Scientist: The target is a DUF2922 domain-containing protein from Eubacteriales: MDTTKKLIMTFNAEGGKSVNFTIDDPKNDLTELEVINAMNLIIEKNIFCPGEVDLVEAVKAKIVETNSTEYDLK

The starting antibody Fv is: VH: QITLKESGPTLVKPTQTLTLTCTVSGFSLTSNLVNWIRQPPGKALEWLGVILPGNLKSYNAAFMSRLTITKDNSKNQVVLTMNNMDPVDTATYYCARAILPGRRLRIDYWGQGTLVTVSS VL: DIQMTQSPSSLSASVGDRVTITCKASQDIRDNLAWYQQKPGKAPKLLIYDATSLETGVPDRFSGSGYGTDFTFTISSLQPEDIATYFCQQLYDFILTFGQGTKLEIK

This is the structural model for those sequences.
Amino acid sequence: MDTTKKLIMTFNAEGGKSVNFTIDDPKNDLTELEVINAMNLIIEKNIFCPGEVDLVEAVKAKIVETNSTEYDLK
Amino acid sequence: QITLKESGPTLVKPTQTLTLTCTVSGFSLTSNLVNWIRQPPGKALEWLGVILPGNLKSYNAAFMSRLTITKDNSKNQVVLTMNNMDPVDTATYYCARAILPGRRLRIDYWGQGTLVTVSS
Amino acid sequence: DIQMTQSPSSLSASVGDRVTITCKASQDIRDNLAWYQQKPGKAPKLLIYDATSLETGVPDRFSGSGYGTDFTFTISSLQPEDIATYFCQQLYDFILTFGQGTKLEIK
């Protein structure tokens, strides 16, 4: 079974716009506080938000895990 | 001169993982964005995702569960990995540079594209 | 997702004609819109960015207008080399979306 993980961070931007940024393969012992601090840093740095608007606030974060099992039926 | 070139397999079987490499020249991956965009034959372009400076990514939600974009700044390479390929994923795959002057996104250079056929 | 709807889906015109293609966004995107030319078997080429700005090296017979939701792309005098598919793209939101394209042919 193959497993992949994504940390998806959701932000609000000016004008009611919603923005998602993703980190692949987050560490297994990631804490809520670490996620909150990372999101606040992204807002502070205002790294990227298309449409000439600023990121305003962190809304939520989630970890999405995908598992796959392959059956080779030659 | 700014160039992007897609390379990788042109034929994959259903359920296999596709890996495509975009090799760039004339700009730095540390300060520019690279998108992956595909075009099924005779259909509209579909945006897959973008990798930003600092390895932050934005993915199209429709593909997010099976899509990963990575880069190696020193090798000037951006890699697309797409799991569990299906015949509907048959398309020409492009990598494309974007810049963000004044927070206004512009996709200004495209690779030539590579056709990937997914069939038994 | 922001939907981009182009009109018409195909168009035939004569050399020298004025050609107009429209693009409508499902929500306000301000001027965050681009127009591309794609010739058969080739990658898209950026023509217009920020709704009205001409990309470097693009002939001035190409122009764009509009703001908000309704956008227009114009070729002032059609040339034989302008045979292509033209499409718009919004760059307002992260899930970037494209119009379905307008296939332009010469009569």
């Amino acid at each position: 079974m193959d497993t992949t993980k994504k940390l998806i961070m959701t932000f609000n931007a000016e004008g009611g716009k919603s923005v998602n940024f993703t980190i692949d393969d987050p560490k297994n012992d990631l804490t809520e506080l670490e996620v909150i601090n990372a999101m606040n840093l992204i807002i502070e740095k205002n790294i990227f938000c298309p449409g000439e608007v600023d990121l305003v606030e962190a809304v939520k974060a989630k970890i999405v895990e995908t598992n796959s099992t392959e059956y080779d039926l030659k | 001169q700014i160039t992007l070139k897609e390379s990788g397999p042109t034929l994959v079987k259903p359920t296999q993982t596709l890996t495509l490499t975009c090799t760039v020249s004339g700009f730095s991956l540390t300060s520019n964005l690279v998108n992956w965009i595909r075009q099924p034959p005779g259909k509209a372009l579909e945006w897959l995702g973008v990798i930003l400076p600092g390895n932050l990514k934005s993915y199209n939600a429709a593909f997010m569960s099976r899509l990963t974009i990575t880069k190696d700044n020193s090798k000037n390479q951006v890699v697309l990995t797409m799991n569990n390929m299906d015949p509907v994923d048959t398309a020409t795959y492009y990598c494309a540079r974007a810049i963000l002057p004044g927070r206004r996104l512009r996709i200004d250079y495209w690779g030539q594209g590579t056709l990937v056929t997914v069939s038994s | 997702d922001i939907q981009m709807t182009q009109s018409p889906s195909s168009l035939s015109a004569s050399v020298g004609d004025r050609v107009t293609i429209t693009c409508k966004a499902s929500q306000d995107i301000r001027d965050n819109l681009a127009w591309y030319q794609q010739k058969p078997g080739k990658a898209p080429k950026l023509l217009i960015y920020d709704a009205t700005s001409l990309e470097t090296g693009v002939p001035d017979r190409f122009s764009g207008s509009g703001y908000g939701t309704d956008f227009t792309f114009t070729i002032s005098s059609l040339q034989p080399e302008d045979i292509a598919t033209y499409f718009c793209q919004q760059l307002y939101d992260f899930i970037l979306t494209f119009g379905q394209g307008t296939k332009l042919e010469i009569k």

Where does it sit?

Colleague: Antibody residues are marked HC (heavy chain) or LC (light chain) and numbered sequentially along each chain; unmarked residues are the target's. CDR-H2 lies along the strand carrying Thr22 and Asp24, with HC framework reaching Lys6. CDR-H3 and LC loops surround the target loop bearing hydrophobic Phe48 and Pro50 and acidic Glu52 and Asp54, while CDR-L3 also meets Lys17. All structures and outcomes here are computed, without experimental confirmation.

Scientist: What does LC p.Asn32Tyr/p.Phe94Lys do, in CDR-L1 and CDR-L3?

Colleague: It is expected to reduce affinity greatly. Originally, LC Asn32 grazes Gly51, and LC Phe94 rests against Val19, Phe21, Phe48 and Pro50. The candidate cannot be placed reliably. A charged lysine probably suits that hydrophobic patch poorly, though either replacement could be responsible.

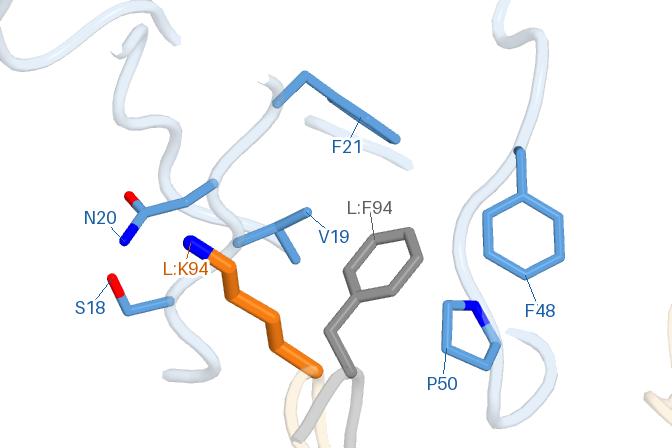
LC p.Phe94Lys is overlaid on the earlier pose near Phe21, Phe48 and Pro50, with the old side chain gray, the new one orange and target residues blue. The close-ups each come from a single predicted structure, whose polar contacts are dashed; a bond that most other predictions lack is treated as absent in the text.

Scientist: And LC p.Tyr92Ser, in CDR-L3?

Colleague: A large predicted loss. The tyrosine lies against Lys17 and Gly51, and its backbone hydrogen-bonds to Lys17. Serine may be too small to engage that surface, but its modelled position is uncertain.

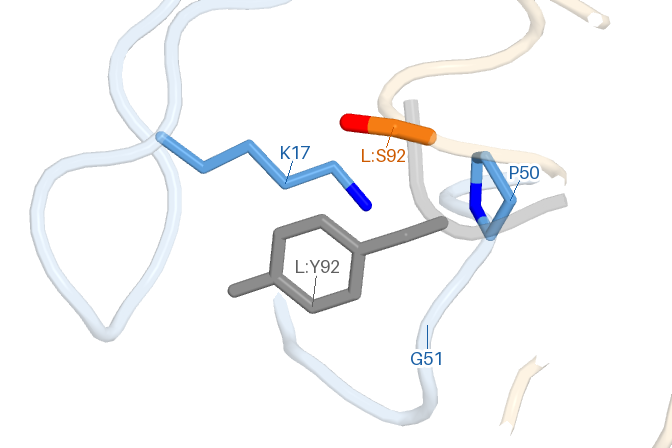
LC p.Tyr92Ser is overlaid on the earlier pose beside Lys17, Pro50 and Gly51.

Scientist: What about HC p.Arg103Trp, in CDR-H3?

Colleague: It is predicted to bind far worse. The arginine forms a salt bridge with Asp54 and backbone hydrogen bonds with Gly51 and Glu52. Tryptophan yields no dependable pose, perhaps because a bulky neutral ring cannot complement this acidic loop.

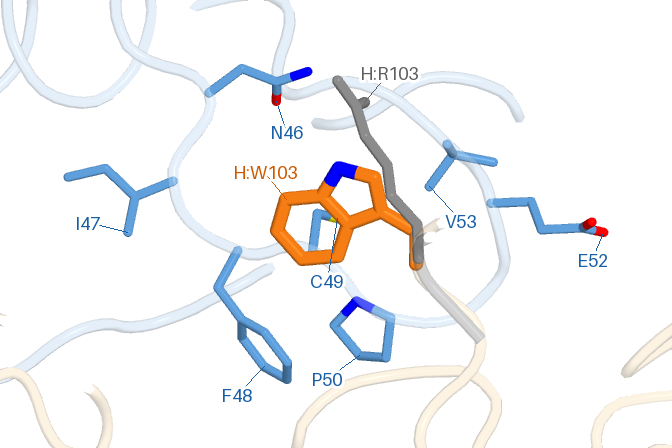
HC p.Arg103Trp is overlaid on the earlier pose near Phe48, Glu52 and Val53.

Scientist: How does HC p.Tyr59Met/p.Leu105Ile fare, in CDR-H2 and CDR-H3?

Colleague: It is predicted to weaken binding. HC Tyr59 lies across Lys6, Thr22 and Asp24, hydrogen-bonding to the last, while HC Leu105 touches Phe48. Methionine lacks the ring and hydroxyl, which may matter, but the new contacts are uncertain and the two effects cannot be separated.

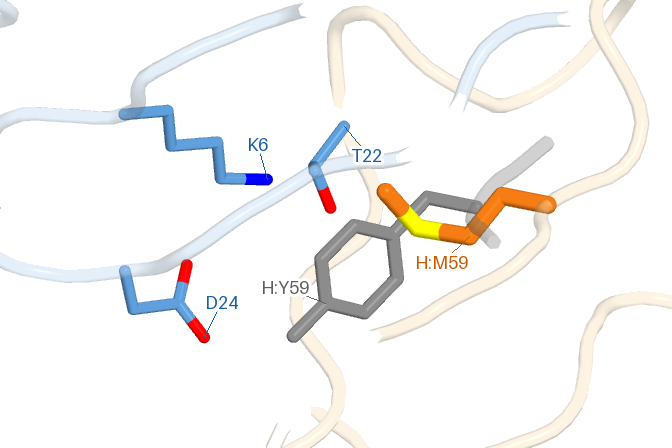
HC p.Tyr59Met is shown with Lys6, Thr22 and Asp24.

Scientist: What happens with LC p.Phe94Trp?

Colleague: It is expected to enhance affinity greatly, and this candidate becomes the working design. Of phenylalanine's hydrophobic partners, tryptophan keeps Pro50, while neighbouring LC Asp93 gains a salt bridge to Lys17. A broader ring may fit proline well, though the contacts alone do not explain so large an effect.

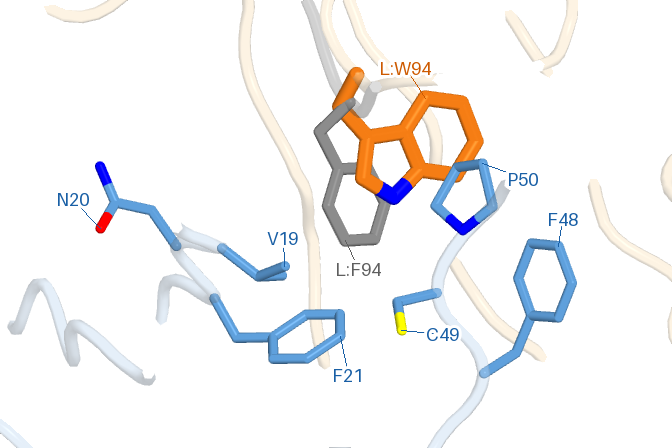
LC p.Phe94Trp is shown with Val19, Phe21, Phe48 and Pro50.

Scientist: From there, what about LC p.Leu91Ala/p.Trp94Asn, both in CDR-L3?

Colleague: Predicted binding is much weaker. LC Leu91 brushes Pro50 and Gly51, whereas alanine brushes only Gly51. LC Asn94 still meets Pro50, but LC Arg30 loses its hydrogen bond to Gly51 and LC Tyr92 its packing against Lys17. The smaller side chains may support these loops less well.

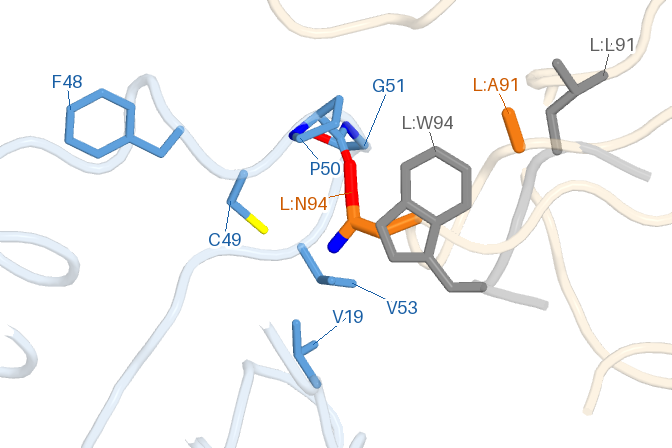
LC p.Leu91Ala/p.Trp94Asn appears beside Phe48, Pro50 and Gly51.

Scientist: And HC p.Pro101Val/p.Leu105Met, in CDR-H3?

Colleague: A predicted gain, so both are carried forward. Neither position steadily touches the target in the preceding working design. HC Val101 still does not, but HC Met105 reaches Phe48, and HC Arg103 gains a salt bridge to Glu14 while its hydrogen bond moves from Val53's backbone to Glu52's. Flexible methionine may fit the ring better, or removing proline may let the loop adjust.

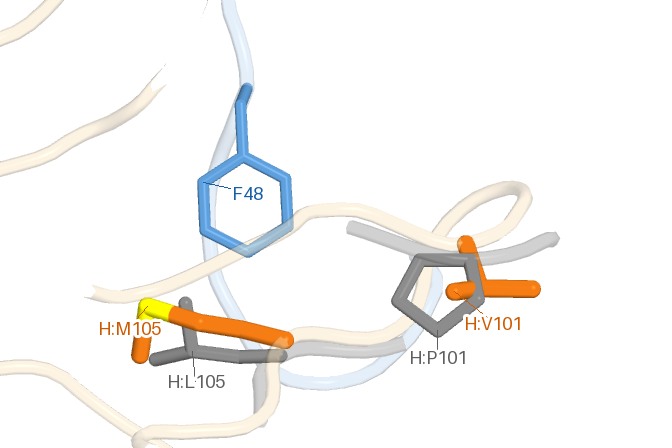
HC p.Pro101Val/p.Leu105Met is shown with Phe48.

Scientist: What comes of HC p.Lys57Thr/p.Tyr59Asp/LC p.Leu91Val/p.Asp93Val, across CDR-H2 and CDR-L3?

Colleague: A large predicted loss. The pose shifts, with LC Val91 now packing against Pro50 and LC Val93 against Lys17, Val19 and Val53. HC Thr57 keeps the backbone bond to Thr22 but lacks lysine's salt bridge to Asp24, and HC Asp59 merely skims Thr22. Making the surface opposite Asp24 more negative plausibly outweighs the added packing.

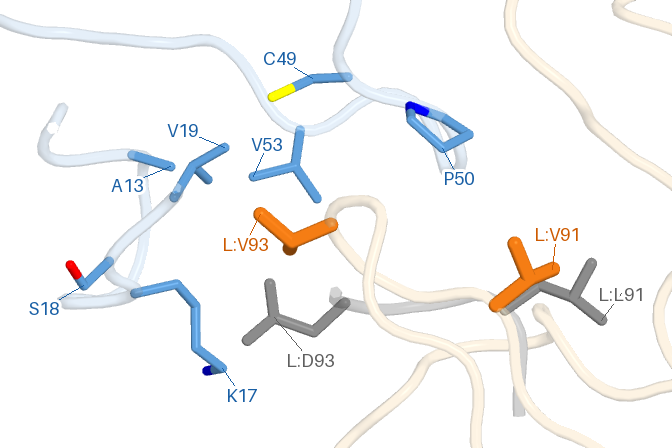
LC p.Leu91Val/p.Asp93Val appears near Lys17, Val19, Pro50 and Val53, with the old binder overlaid on the new pose.

Scientist: And HC p.Leu52Tyr/p.Ser58Asn/LC p.Tyr92Asp/p.Ile95Pro, in those same loops?

Colleague: This candidate is predicted to bind better and becomes the working design. HC Tyr52 keeps leucine's contact with Phe21, adds Ile47 and Phe48, and hydrogen-bonds to Phe48's backbone. HC Asn58 bonds to the backbone of Asn20, which serine only grazes. LC Asp92 trades tyrosine's packing for a salt bridge with Lys17, retaining the backbone bonds. LC position 95 has no steady contact either way, and LC Trp94 loses a contact with Phe48. The new polar pairings probably help, but no replacement earns individual credit.

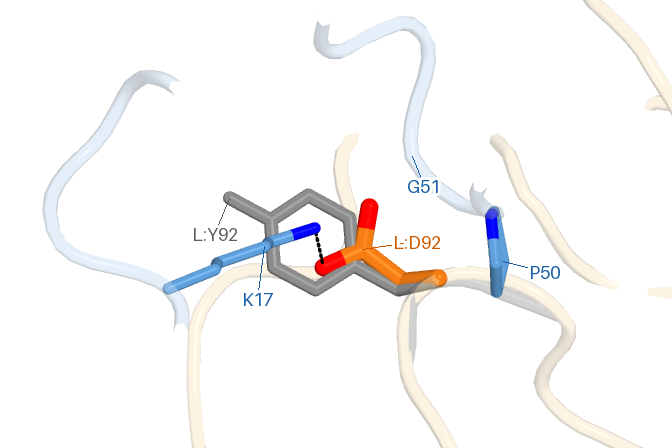
LC p.Tyr92Asp is shown with Lys17, Pro50 and Gly51.

Scientist: What does HC p.Leu100Met do, in CDR-H3?

Colleague: Predicted affinity is about unchanged, so leucine stays. Both side chains lean on Phe48, suggesting that either supplies adequate hydrophobic surface.

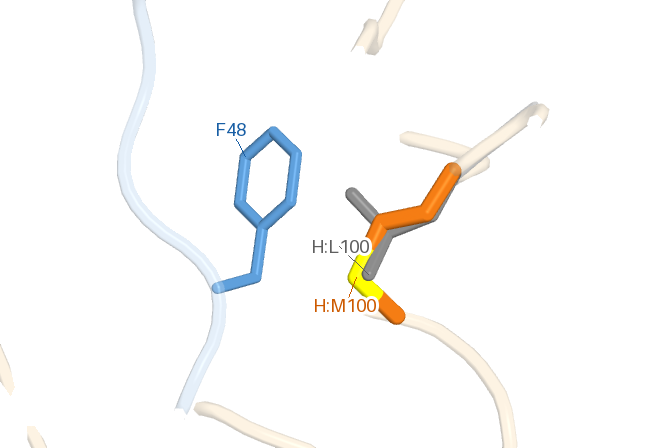
HC p.Leu100Met appears beside Phe48.

Scientist: How about LC p.Asn32Arg?

Colleague: It is expected to reduce affinity. Asparagine lightly touches Gly51 and Glu52; arginine forms a salt bridge with Glu52, while HC Arg103 loses its bridge to Glu14. Glu52 already pairs with HC Arg104 and LC Arg30, so another positive charge may crowd the area.

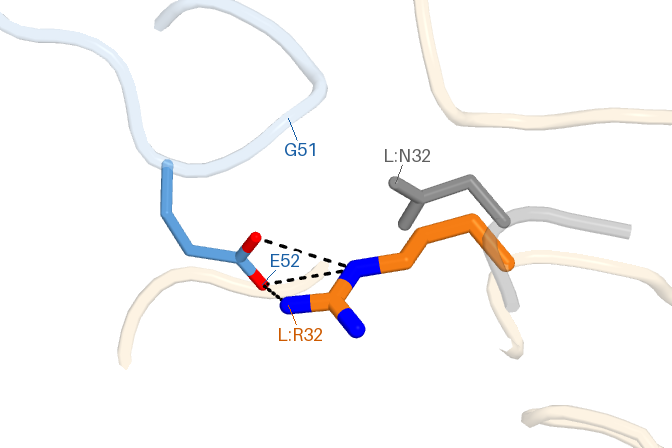
LC p.Asn32Arg is shown with Gly51 and Glu52.

Scientist: And HC p.Tyr59Val?

Colleague: A predicted loss. Valine scarcely reaches Thr22, giving up tyrosine's packing and its hydrogen bond to Asp24. The Glu14 salt bridge also goes, though some packing is gained elsewhere. This single replacement suggests that tyrosine's reach and hydroxyl suit the strand surface.

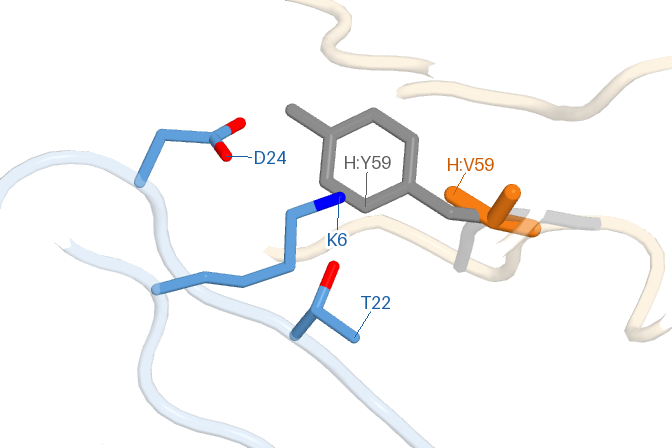
HC p.Tyr59Val appears with Lys6, Thr22 and Asp24.

Scientist: What about LC p.Asp93Met?

Colleague: It is predicted to bind about equally well and is not kept. Aspartate rests against Lys17 in the working design, whereas methionine just brushes Pro50. That particular contact with Lys17 seems dispensable.

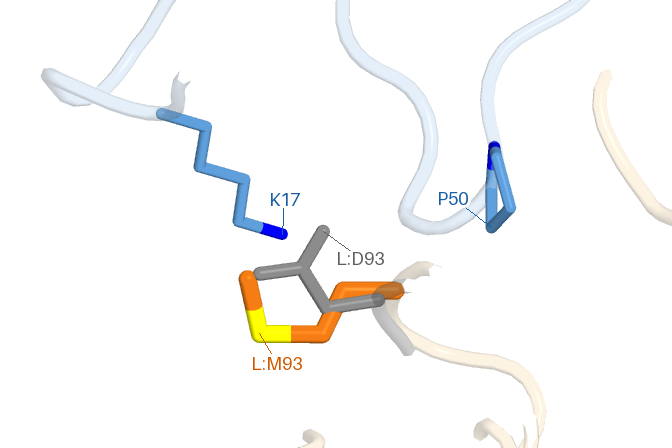
LC p.Asp93Met is shown with Lys17 and Pro50.

Scientist: How does HC p.Lys57Asn/LC p.Asp93Tyr compare?

Colleague: It is predicted to bind worse. HC Asn57 preserves the backbone bond to Thr22 but turns the Asp24 salt bridge into a hydrogen bond. LC Tyr93 still contacts Lys17, yet LC Asp92 loses both its bonds to that lysine, and HC Arg103 releases Glu14. Diminished charge pairing in both chains is a plausible cause.

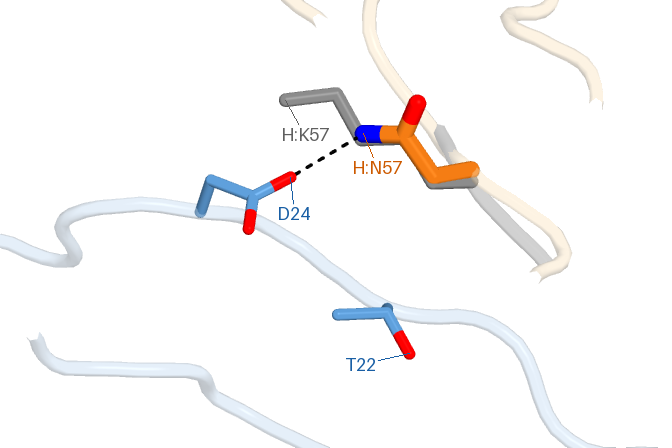
HC p.Lys57Asn appears beside Thr22 and Asp24.

Scientist: And HC p.Lys57Gln/p.Arg103Tyr/p.Arg104Thr/LC p.Asp92Tyr?

Colleague: Expected affinity falls sharply. In the working design, HC Lys57 pairs with Asp24, HC Arg103 with Glu14 and Asp54, HC Arg104 with Glu52, and LC Asp92 with Lys17. Neutral replacements cannot form those salt bridges, which may be why no reliable arrangement emerges.

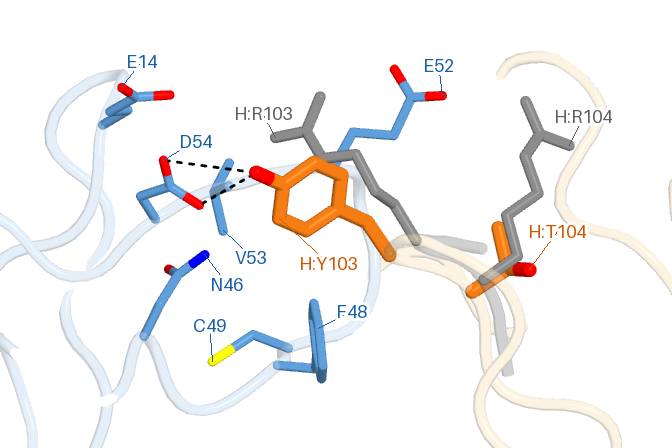
HC p.Arg103Tyr/p.Arg104Thr is shown with Glu14, Glu52 and Asp54.

Scientist: What happens with HC p.Lys57Thr/p.Asn58Trp/LC p.Asp92Val/p.Trp94Tyr?

Colleague: It is predicted to weaken binding greatly. It removes side chains that pair with Asp24 and Lys17, hydrogen-bond to Asn20 and cover Pro50. Lost charge pairing may contribute, but the modelled complex is too uncertain to assign new contacts.

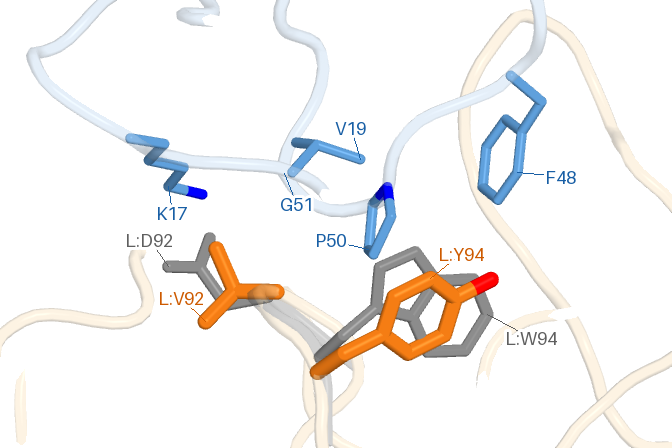
LC p.Asp92Val/p.Trp94Tyr is overlaid on the earlier pose near Lys17, Phe48 and Pro50.

Scientist: What about HC p.Tyr52Leu/p.Asn58Ser/p.Leu100Arg/p.Arg103Gly?

Colleague: A large predicted loss. HC Leu52 retains only Phe21, and HC Ser58 loses the bond to Asn20. HC Arg100 still meets Phe48, but brings charge to a hydrophobic contact. HC Gly103 makes a backbone bond with Glu52 and cannot bridge to Glu14 or Asp54. Any of these could contribute.

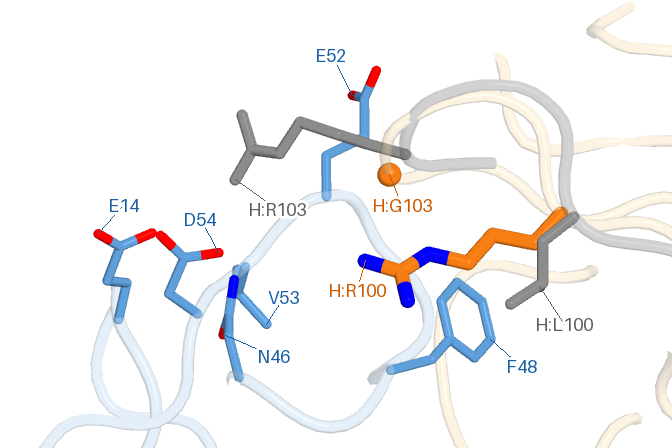
HC p.Leu100Arg/p.Arg103Gly appears with Glu14, Phe48, Glu52 and Asp54.

Scientist: And HC p.Lys57His/p.Tyr59Ser?

Colleague: It is predicted to bind much worse. HC His57 keeps the backbone bond and lies against Thr22, but offers Asp24 a hydrogen bond in place of a salt bridge. HC Ser59 holds none of tyrosine's contacts, and the Glu14 salt bridge also disappears. Together, the replacements probably loosen the hold around Asp24.

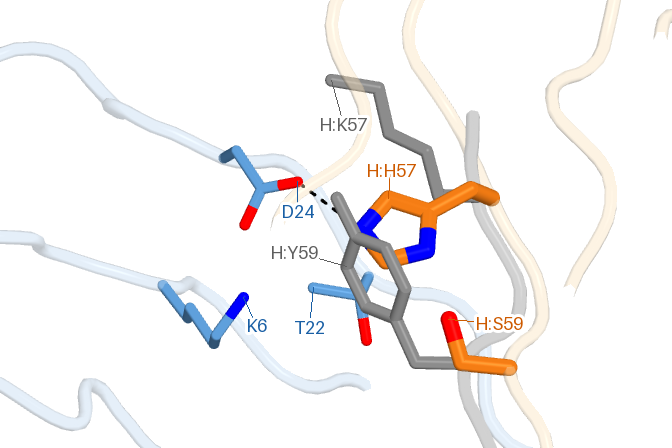
HC p.Lys57His/p.Tyr59Ser is shown with Lys6, Thr22 and Asp24.

Scientist: Which candidate is best overall?

Colleague: The working design carrying HC p.Leu52Tyr/p.Ser58Asn/p.Pro101Val/p.Leu105Met/LC p.Tyr92Asp/p.Phe94Trp/p.Ile95Pro, which is predicted to bind far better than the start. Its sequence is: VH: QITLKESGPTLVKPTQTLTLTCTVSGFSLTSNLVNWIRQPPGKALEWLGVIYPGNLKNYNAAFMSRLTITKDNSKNQVVLTMNNMDPVDTATYYCARAILVGRRMRIDYWGQGTLVTVSS VL: DIQMTQSPSSLSASVGDRVTITCKASQDIRDNLAWYQQKPGKAPKLLIYDATSLETGVPDRFSGSGYGTDFTFTISSLQPEDIATYFCQQLDDWPLTFGQGTKLEIK

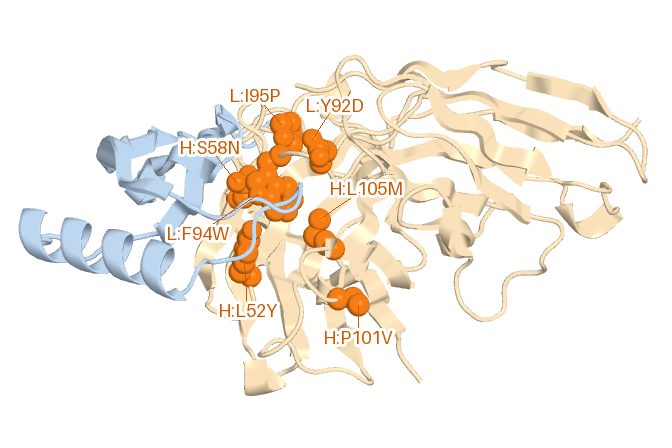
The whole final complex shows the target pale blue, the binder pale orange and side chains differing from the start as orange spheres.

Scientist: So what does this target want from a binder?

Colleague: The predictions favor hydrophobic packing flanked by matched charges. Around Phe21, Phe48 and Pro50, that means aromatic HC Tyr52 and LC Trp94, with nonpolar HC Leu56, HC Met105 and leucine or methionine at HC position 100. Only the tryptophan's predicted gain is isolated by a single replacement.

Along the strand, they favor positive HC Lys57 and aromatic, hydrogen-bonding HC Tyr59 facing Asp24, with HC Asn58 reaching Asn20's backbone. HC Arg103 and HC Arg104 suit the acids Glu14, Glu52 and Asp54, while LC Asp92 complements Lys17.

They argue against neutralizing those pairs, shrinking HC Tyr59, putting serine at LC position 92, or adding arginine at LC position 32. Lysine or asparagine at LC position 94 also looks unfavorable, although each appears only alongside another replacement.